The target is a thiol:disulfide interchange protein from Flavobacteriales.

Target sequence: MKKLILGVALCVATMGFSQKTMPSMKLKSLQGKTFSLTDGFNEKDRFYIFSFWATWCVPCIEELESFNELKEDWASKLNYQIVPVSIDDSRGARRIKPLVNGKGWEYDPILLDSNQALKRKLGIANPPYLVIVKNGEVIKTLSGMEPGGAERLLQELSEMK

Starting binder: DSEEEFIEAVKKRMEELGIKLPEYYSSFLEEQIKEFYDRLSKEKTSFDDDDIYDFLVELSFAVIDKRKEERRQ

Predicted structure:
């Protein structure tokens, strides 16, 4: 009854997970310095939370404000750094500094993806989007957060040790 | 350019950018647009895309402050 057709070796790439790393790219910061996404963020056992945002993105700004409010309490609980990455175009990037000053944010660096090349390379559709990196590896990504999500993330990362 | 044209331009840009506010914020949004346009029209006779993005930044602050006030009450 059965024709032996095509024992199609679906080479099932179900082992599925290759190691993910940040692209080998350089971005300028708001402060005028150039950062390698790999060499610039490679302190051992430090969580780097790349936060993709824009000045027109209400939930992004709420997320960064939440991380800012948590900073004092969490500085001794977790070895981490929030690295905001703006997807505002070159014209819109002029709004970043007034916004940051108006909110009293001290994030440094704030990276500029003004041509959205990094956003496209990572396949990010809409901010907010988080990429968490530790020891050169992307360990987690998040698109959007529920209320209280910033602290839940920091708690989760602290448990990963 | 008119207030109605500015309102329409802002709402169109919000849709293009995927900015959605809950329906119960609709009167708050209209108040924010009107207040911004009142200031803008005293300085300029027409608006451009920069003015729309300036408004969206102000809207972000206003929404965040409103949500903080609601949580306290």

Every structure and outcome here reflects a computed view of the interface, not a laboratory measurement.

## Mutant 1

If we make S60N and E69R in the starting binder, our first template, do we lose affinity?

Yes, predicted affinity falls. Binder Ser60, in helix 3, rests against target Val58, while binder Glu69 has no stable partner. The mutant cannot be placed reliably on the target, and neither mutation can be blamed alone. We keep the template.

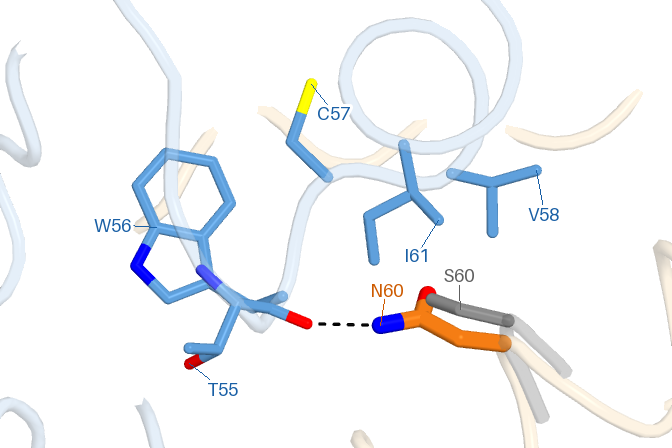
S60N near target Thr55, Trp56 and Val58, with the old side chain gray, the new one orange and target residues blue. In every panel, a dashed line is a polar contact in that particular model; the text follows the consensus of the predictions, so the two can differ.

## Mutant 2

Would the binder bind better or worse after L17Y and E70R?

Much better, the prediction says. In binder helix 1, Tyr17 lies against target Trp56, as leucine did. Binder position 70 makes no lasting contact either way. An aromatic ring may suit the broad tryptophan face better, though the mutations are not tested separately. Both enter the template.

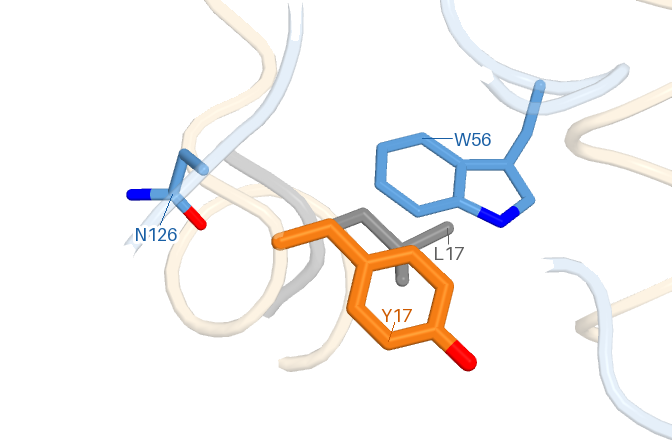
L17Y beside target Trp56 and Asn126.

## Mutant 3

Is Y17I with R67I positive, negative or null for affinity?

Strongly negative, by prediction, and no dependable binding arrangement emerges. The pair removes the binder's ring against target Trp56 and the helix 3 charge that forms a salt bridge with target Glu62. Either loss could matter, and the template stands.

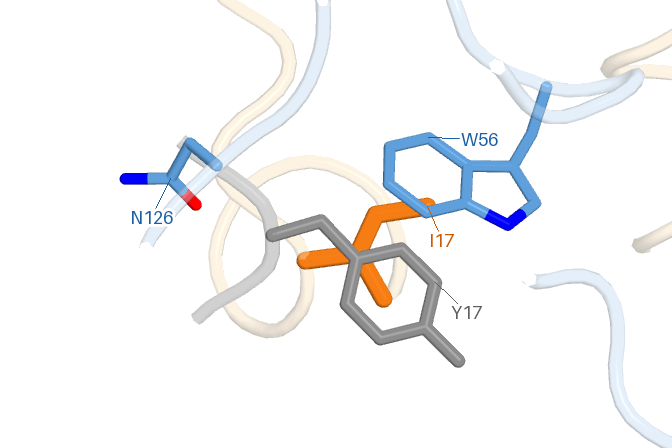
Y17I beside target Trp56 and Asn126.

## Mutant 4

Does S60N alone cost us affinity?

Yes, predicted affinity falls sharply. In this template, binder Ser60 hydrogen-bonds to the backbone of target Thr55 and touches target Trp56. With asparagine, the complex is uncertain. Its amide can also form hydrogen bonds, but probably fits poorly so near the target backbone. Serine stays.

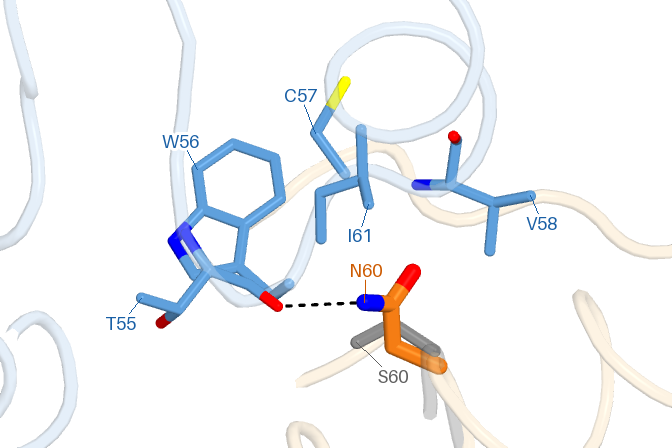
S60N among target Thr55, Trp56, Cys57 and Val58.

## Mutant 5

Should binding be better or worse after R67K?

Better, as modelled. Binder Arg67 both presses against target Glu62 and forms a salt bridge with it, and lysine preserves that bridge. The acidic partner accepts either positive side chain, and the contacts do not explain lysine's advantage. R67K joins the template.

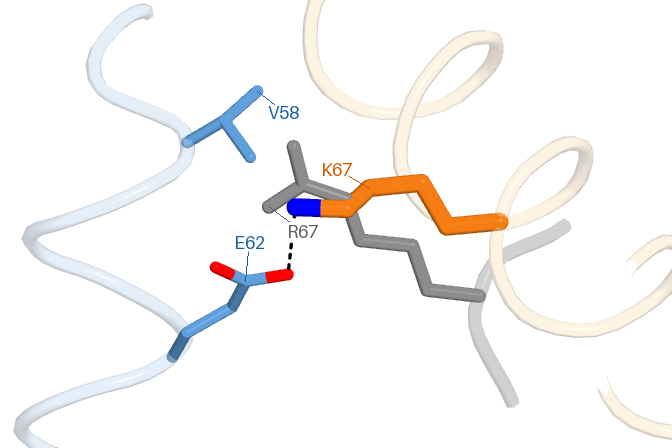
R67K near target Val58 and Glu62.

## Mutant 6

How does I64Y with R71L rate for affinity: positive, negative or null?

Negative, with a large predicted loss. Binder Ile64, in helix 3, sits on hydrophobic target Val58 and Ile61. Tyrosine keeps Ile61 but trades Val58 for the target's charged Glu62 and Lys103. Meanwhile, R71L removes a salt bridge to target Glu62.

Binder Lys68 is no longer near the like charge of target Lys103, but any relief seems too small to compensate. Neither mutation is kept.

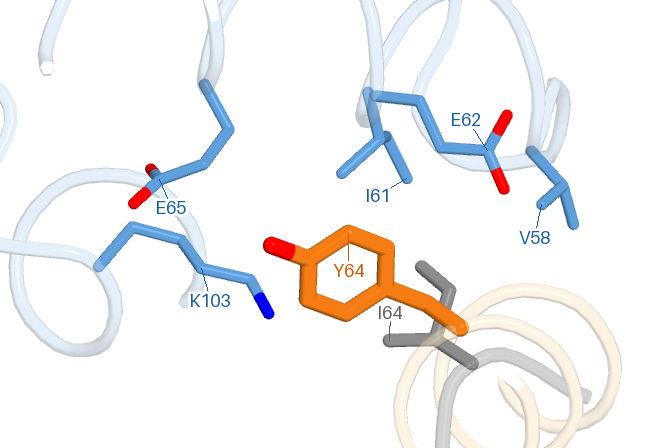
I64Y among target Val58, Ile61, Glu62 and Lys103.

## Mutant 7

If we make T45S and F61Q, do we lose affinity?

No, we are predicted to gain it. In binder helix 3, Phe61 leans on target Leu99, whereas Gln61 hydrogen-bonds to target Lys103. Binder loop position 45 has no persistent contact before or after. Pairing an amide with the lysine plausibly helps, although T45S may contribute. The template takes both.

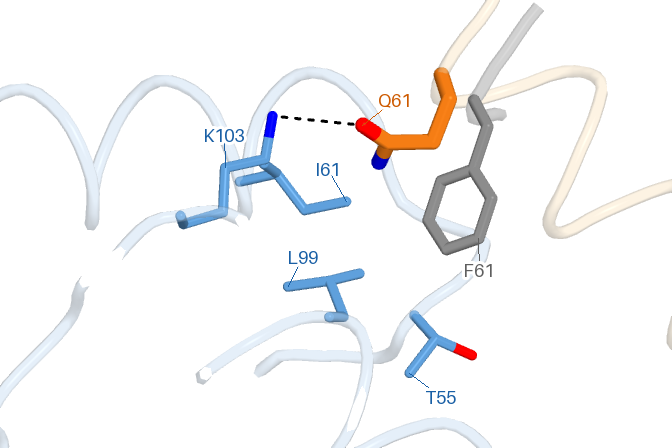
F61Q near target Leu99 and Lys103.

## Mutant 8

Would the binder bind better or worse after D1S?

Neither, predicted binding is similar. The binder's first residue has no steady hold on the target as aspartate or serine. The hydrogen bond from binder Gln61 to target Lys103 disappears, which suggests that this bond is not essential. The template retains Asp1.

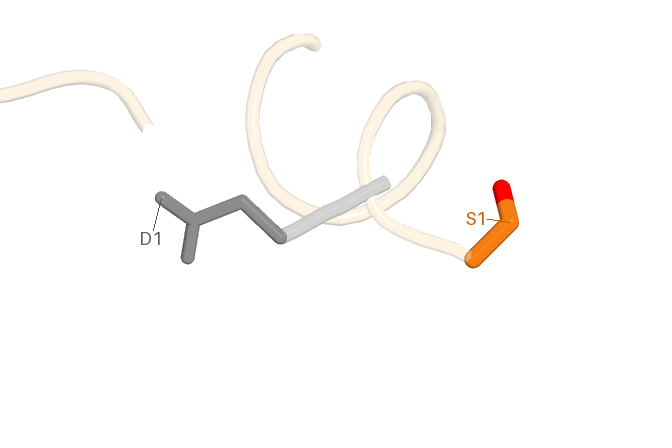
D1S, with no target residue close enough to draw.

## Mutant 9

Is D50E positive, negative or null for affinity?

Null, going by the prediction. Binder Asp50, in helix 3, lies against target Arg91, which glutamate only grazes. Keeping a negative charge near the target's arginines may be enough to make the exchange harmless. The template is unchanged.

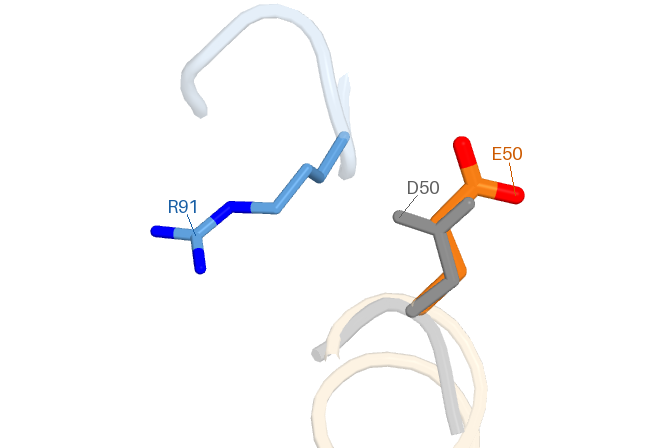
D50E beside target Arg91.

## Mutant 10

Do we give up affinity with R13W and D50Y?

Yes, computed affinity drops steeply, and the binder's placement becomes unreliable. Its Arg13, in helix 1, has no regular target partner, while its Asp50 meets target Arg91. Replacing that acid with a bulky ring could hurt, but so could disturbing helix 1. We discard both.

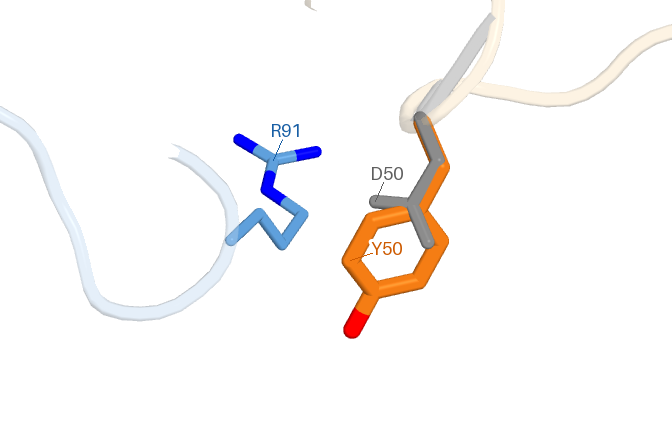
D50Y overlaid on the template's pose, beside target Arg91.

## Mutant 11

Would the binder hold better or worse with Y17L and K67Y?

Far worse, according to the prediction, which finds no convincing complex. Binder position 17 loses its ring against target Trp56, and binder position 67 loses its charge beside target Glu62. Leucine could reach Trp56 in the starting design, but the two effects cannot be separated here. The template stands.

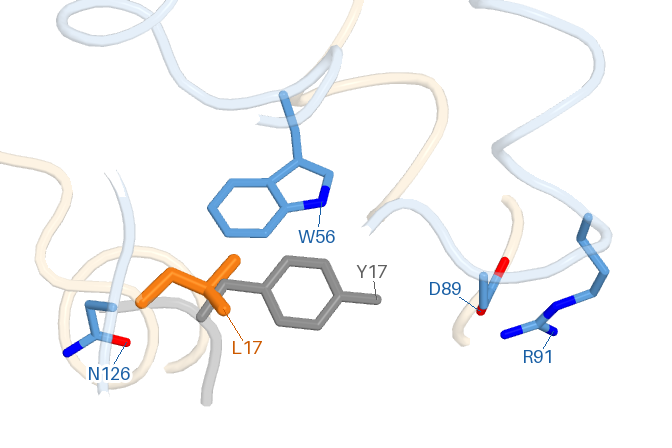
Y17L near target Trp56, Asp89, Arg91 and Asn126.

## Mutant 12

Should we rate D50E with K67Q positive, negative or null for affinity?

Heavily negative, as computed. Binder Glu50 gains a salt bridge to target Arg95, but the neutral Gln67 lets go of target Glu62. The binder shifts: its Tyr53 loses hydrogen bonds to target Trp56 and Asp88, and its Asp54 loses a bridge to Arg95. New contacts, including binder Tyr17 with target Asp89, do not make up for this.

Since D50E alone changes little, the missing charge at 67 is the likelier cause. Neither mutation carries forward.

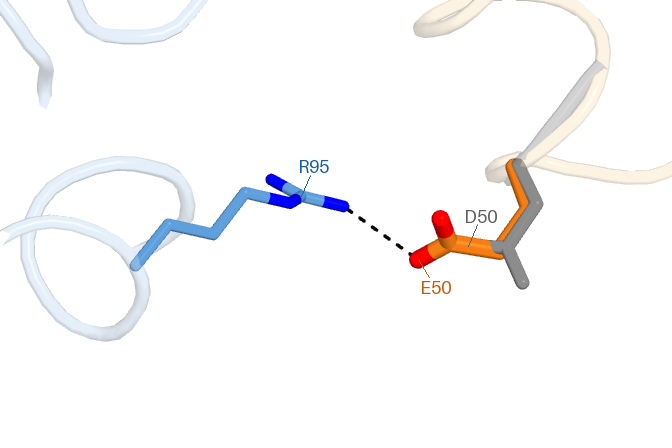
D50E beside target Arg95.

## Mutant 13

If we introduce S60F and Q61M, does affinity fall?

Yes, the expected fall is large, with no trustworthy pose. These side chains cannot reproduce the hydrogen bonds from binder Ser60 to target Thr55 and from binder Gln61 to target Lys103. Given S60N, crowding at position 60 is a reasonable but unproven explanation. We keep the template.

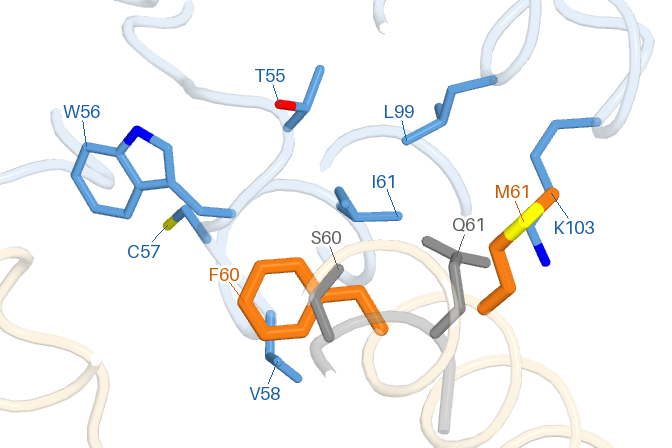
S60F and Q61M near target Thr55, Trp56, Leu99 and Lys103.

## Mutant 14

Does the binder bind better or worse after L56M and S60W?

Worse, the prediction suggests. Binder position 56, in helix 3, only brushes target Trp56 with either residue. Binder Trp60 gives up the bond to target Thr55, spreads across target Trp56, Cys57, Asn126 and Pro127, and hydrogen-bonds to the Pro127 backbone.

The binder moves, and its Tyr53 again loses its hydrogen bonds. The large ring seems to gain contacts at the expense of the original fit. Neither mutation is adopted.

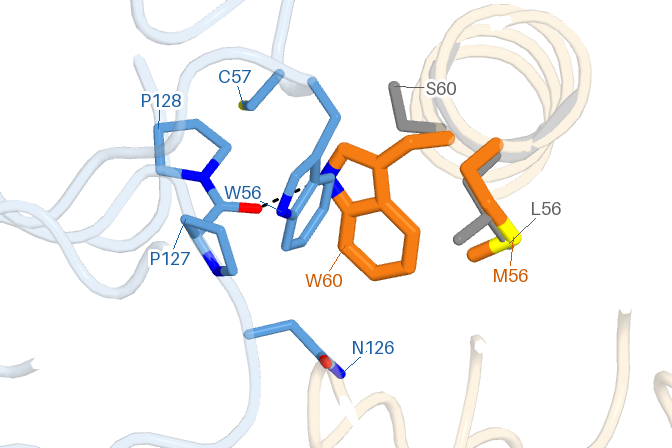
S60W and L56M near target Trp56, Cys57, Asn126 and Pro127.

## Mutant 15

Are R13Y and L56S together positive, negative or null for affinity?

Very negative in the prediction, which leaves the binding arrangement unresolved. Binder Arg13 has no stable target contact and binder Leu56 only skims target Trp56, so direct contacts explain little. The mutations might instead weaken the binder's own fold. The template stays.

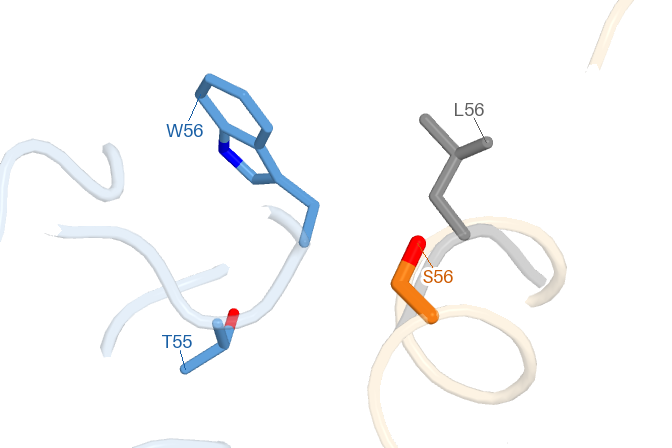
L56S near target Thr55 and Trp56.

## Mutant 16

Do we lose affinity with I64Y by itself?

Yes, modelled affinity falls a long way. Binder Tyr64 leaves target Val58 and Ile61 for target Pro59 and a hydrogen bond to the backbone of target Met145. The binder repositions, and its Tyr53 loses its bonds to target Trp56 and Asp88. As mutant 6 also suggests, this hydrophobic patch appears to prefer compact isoleucine, which we retain.

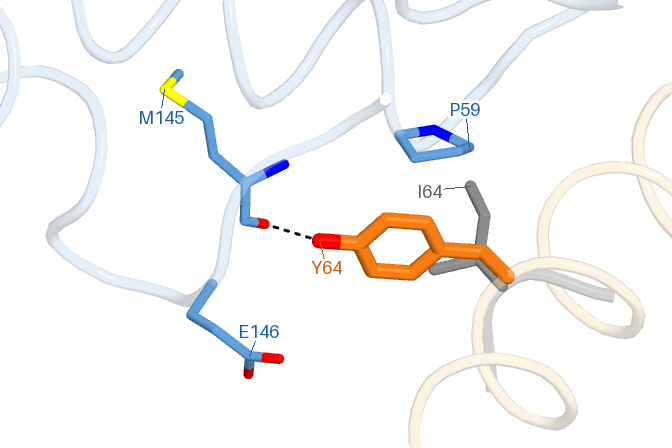
I64Y near target Pro59, Met145 and Glu146.

## Mutant 17

Would the binder bind better or worse after I19P?

Much worse, by prediction. Binder Ile19 reaches from a loop to target Trp56, whereas proline only grazes target Val58 and Pro59. Binder Ser60 also loses target Thr55 and Trp56, and binder Ile64 loses Val58. Proline's constrained backbone may reshape the loop and unsettle how helix 3 docks. Ile19 remains.

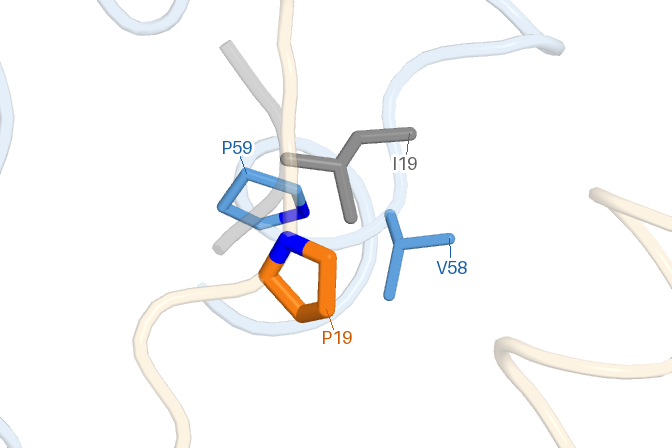
I19P near target Val58 and Pro59.

## Mutant 18

Does Y53F with K67V count as positive, negative or null for affinity?

Negative by a wide computed margin, with no reliable complex. Binder Tyr53, in helix 3, nestles against target Trp56, Gly92 and Arg95 and hydrogen-bonds to target Trp56 and Asp88. Phenylalanine lacks its hydroxyl, while valine cannot form a salt bridge with target Glu62. Either loss may be responsible, and the template stands.

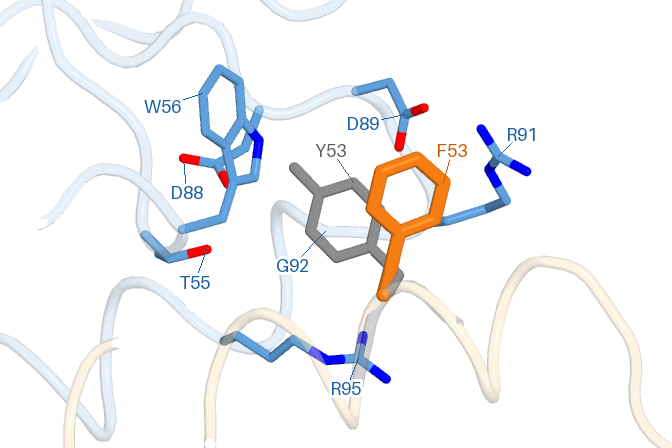
Y53F overlaid on the template's pose, among target Trp56, Asp88, Gly92 and Arg95.

## Mutant 19

If we make V57L and V63I, do we lose affinity?

Yes, predicted affinity drops greatly. In binder helix 3, Leu57 keeps valine's contact with target Arg95 but exchanges target Thr55 for Leu99. Binder position 63 stays on target Val58. Binder Ser60 loses its hydrogen bond to Thr55, so even a little extra bulk may disturb the helix's seating. Both valines stay.

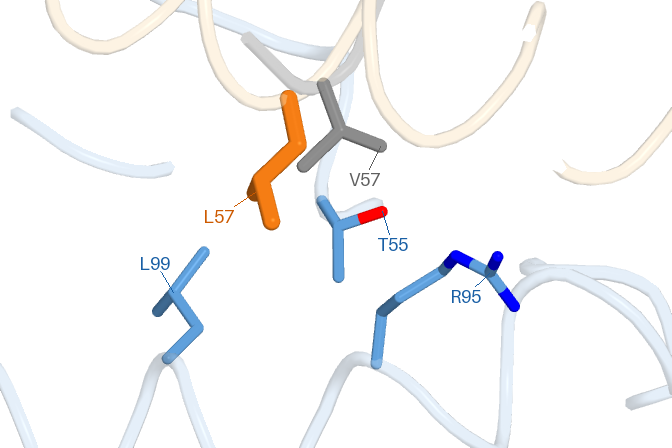
V57L near target Thr55, Arg95 and Leu99.

## What this target wants

The best design is mutant 7, which carries L17Y, T45S, F61Q, R67K and E70R and is predicted to bind far better than the start.

Final sequence: DSEEEFIEAVKKRMEEYGIKLPEYYSSFLEEQIKEFYDRLSKEKSSFDDDDIYDFLVELSQAVIDKKKERRRQ

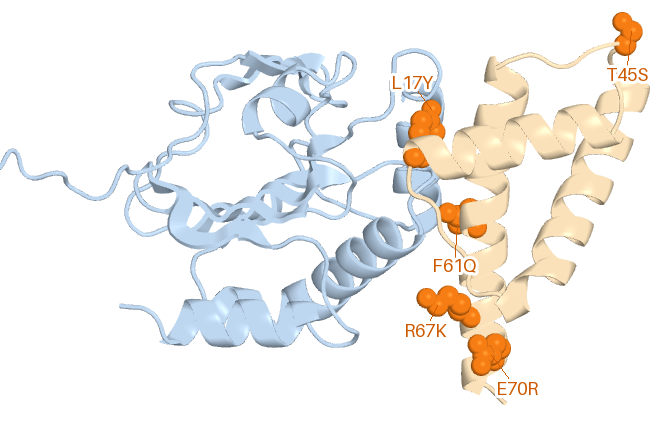
The final complex, with the target pale blue, the binder pale orange and side chains that differ from the start as orange spheres.

The predictions favor surrounding target Trp56 with binder Tyr17, Ile19, Tyr53 and Ser60. That suggests an aromatic ring at 17, an aliphatic side chain at 19, a hydroxyl-bearing ring at 53 that reaches target Asp88, and a small hydrogen-bonding residue at 60 for the target's Thr55 backbone.

Along helix 3, they favor compact hydrophobic residues: binder Val57 against target Thr55 and Arg95, and binder Val63 and Ile64 on the patch around target Val58. Charges are complementary, with binder Asp49, Asp50 and Asp54 facing the target's cluster of Arg91, Arg94 and Arg95, and a positive residue at binder position 67, preferably lysine, facing target Glu62. Binder Gln61 appears to suit target Lys103, though their hydrogen bond seems dispensable.

The predictions argue against enlarging binder Ser60, placing tyrosine at 64 or proline at 19 and, from paired mutations, removing the charge at 67 or enlarging both valines. New contacts are not expected to pay when they cost binder Tyr53 its hydrogen bonds.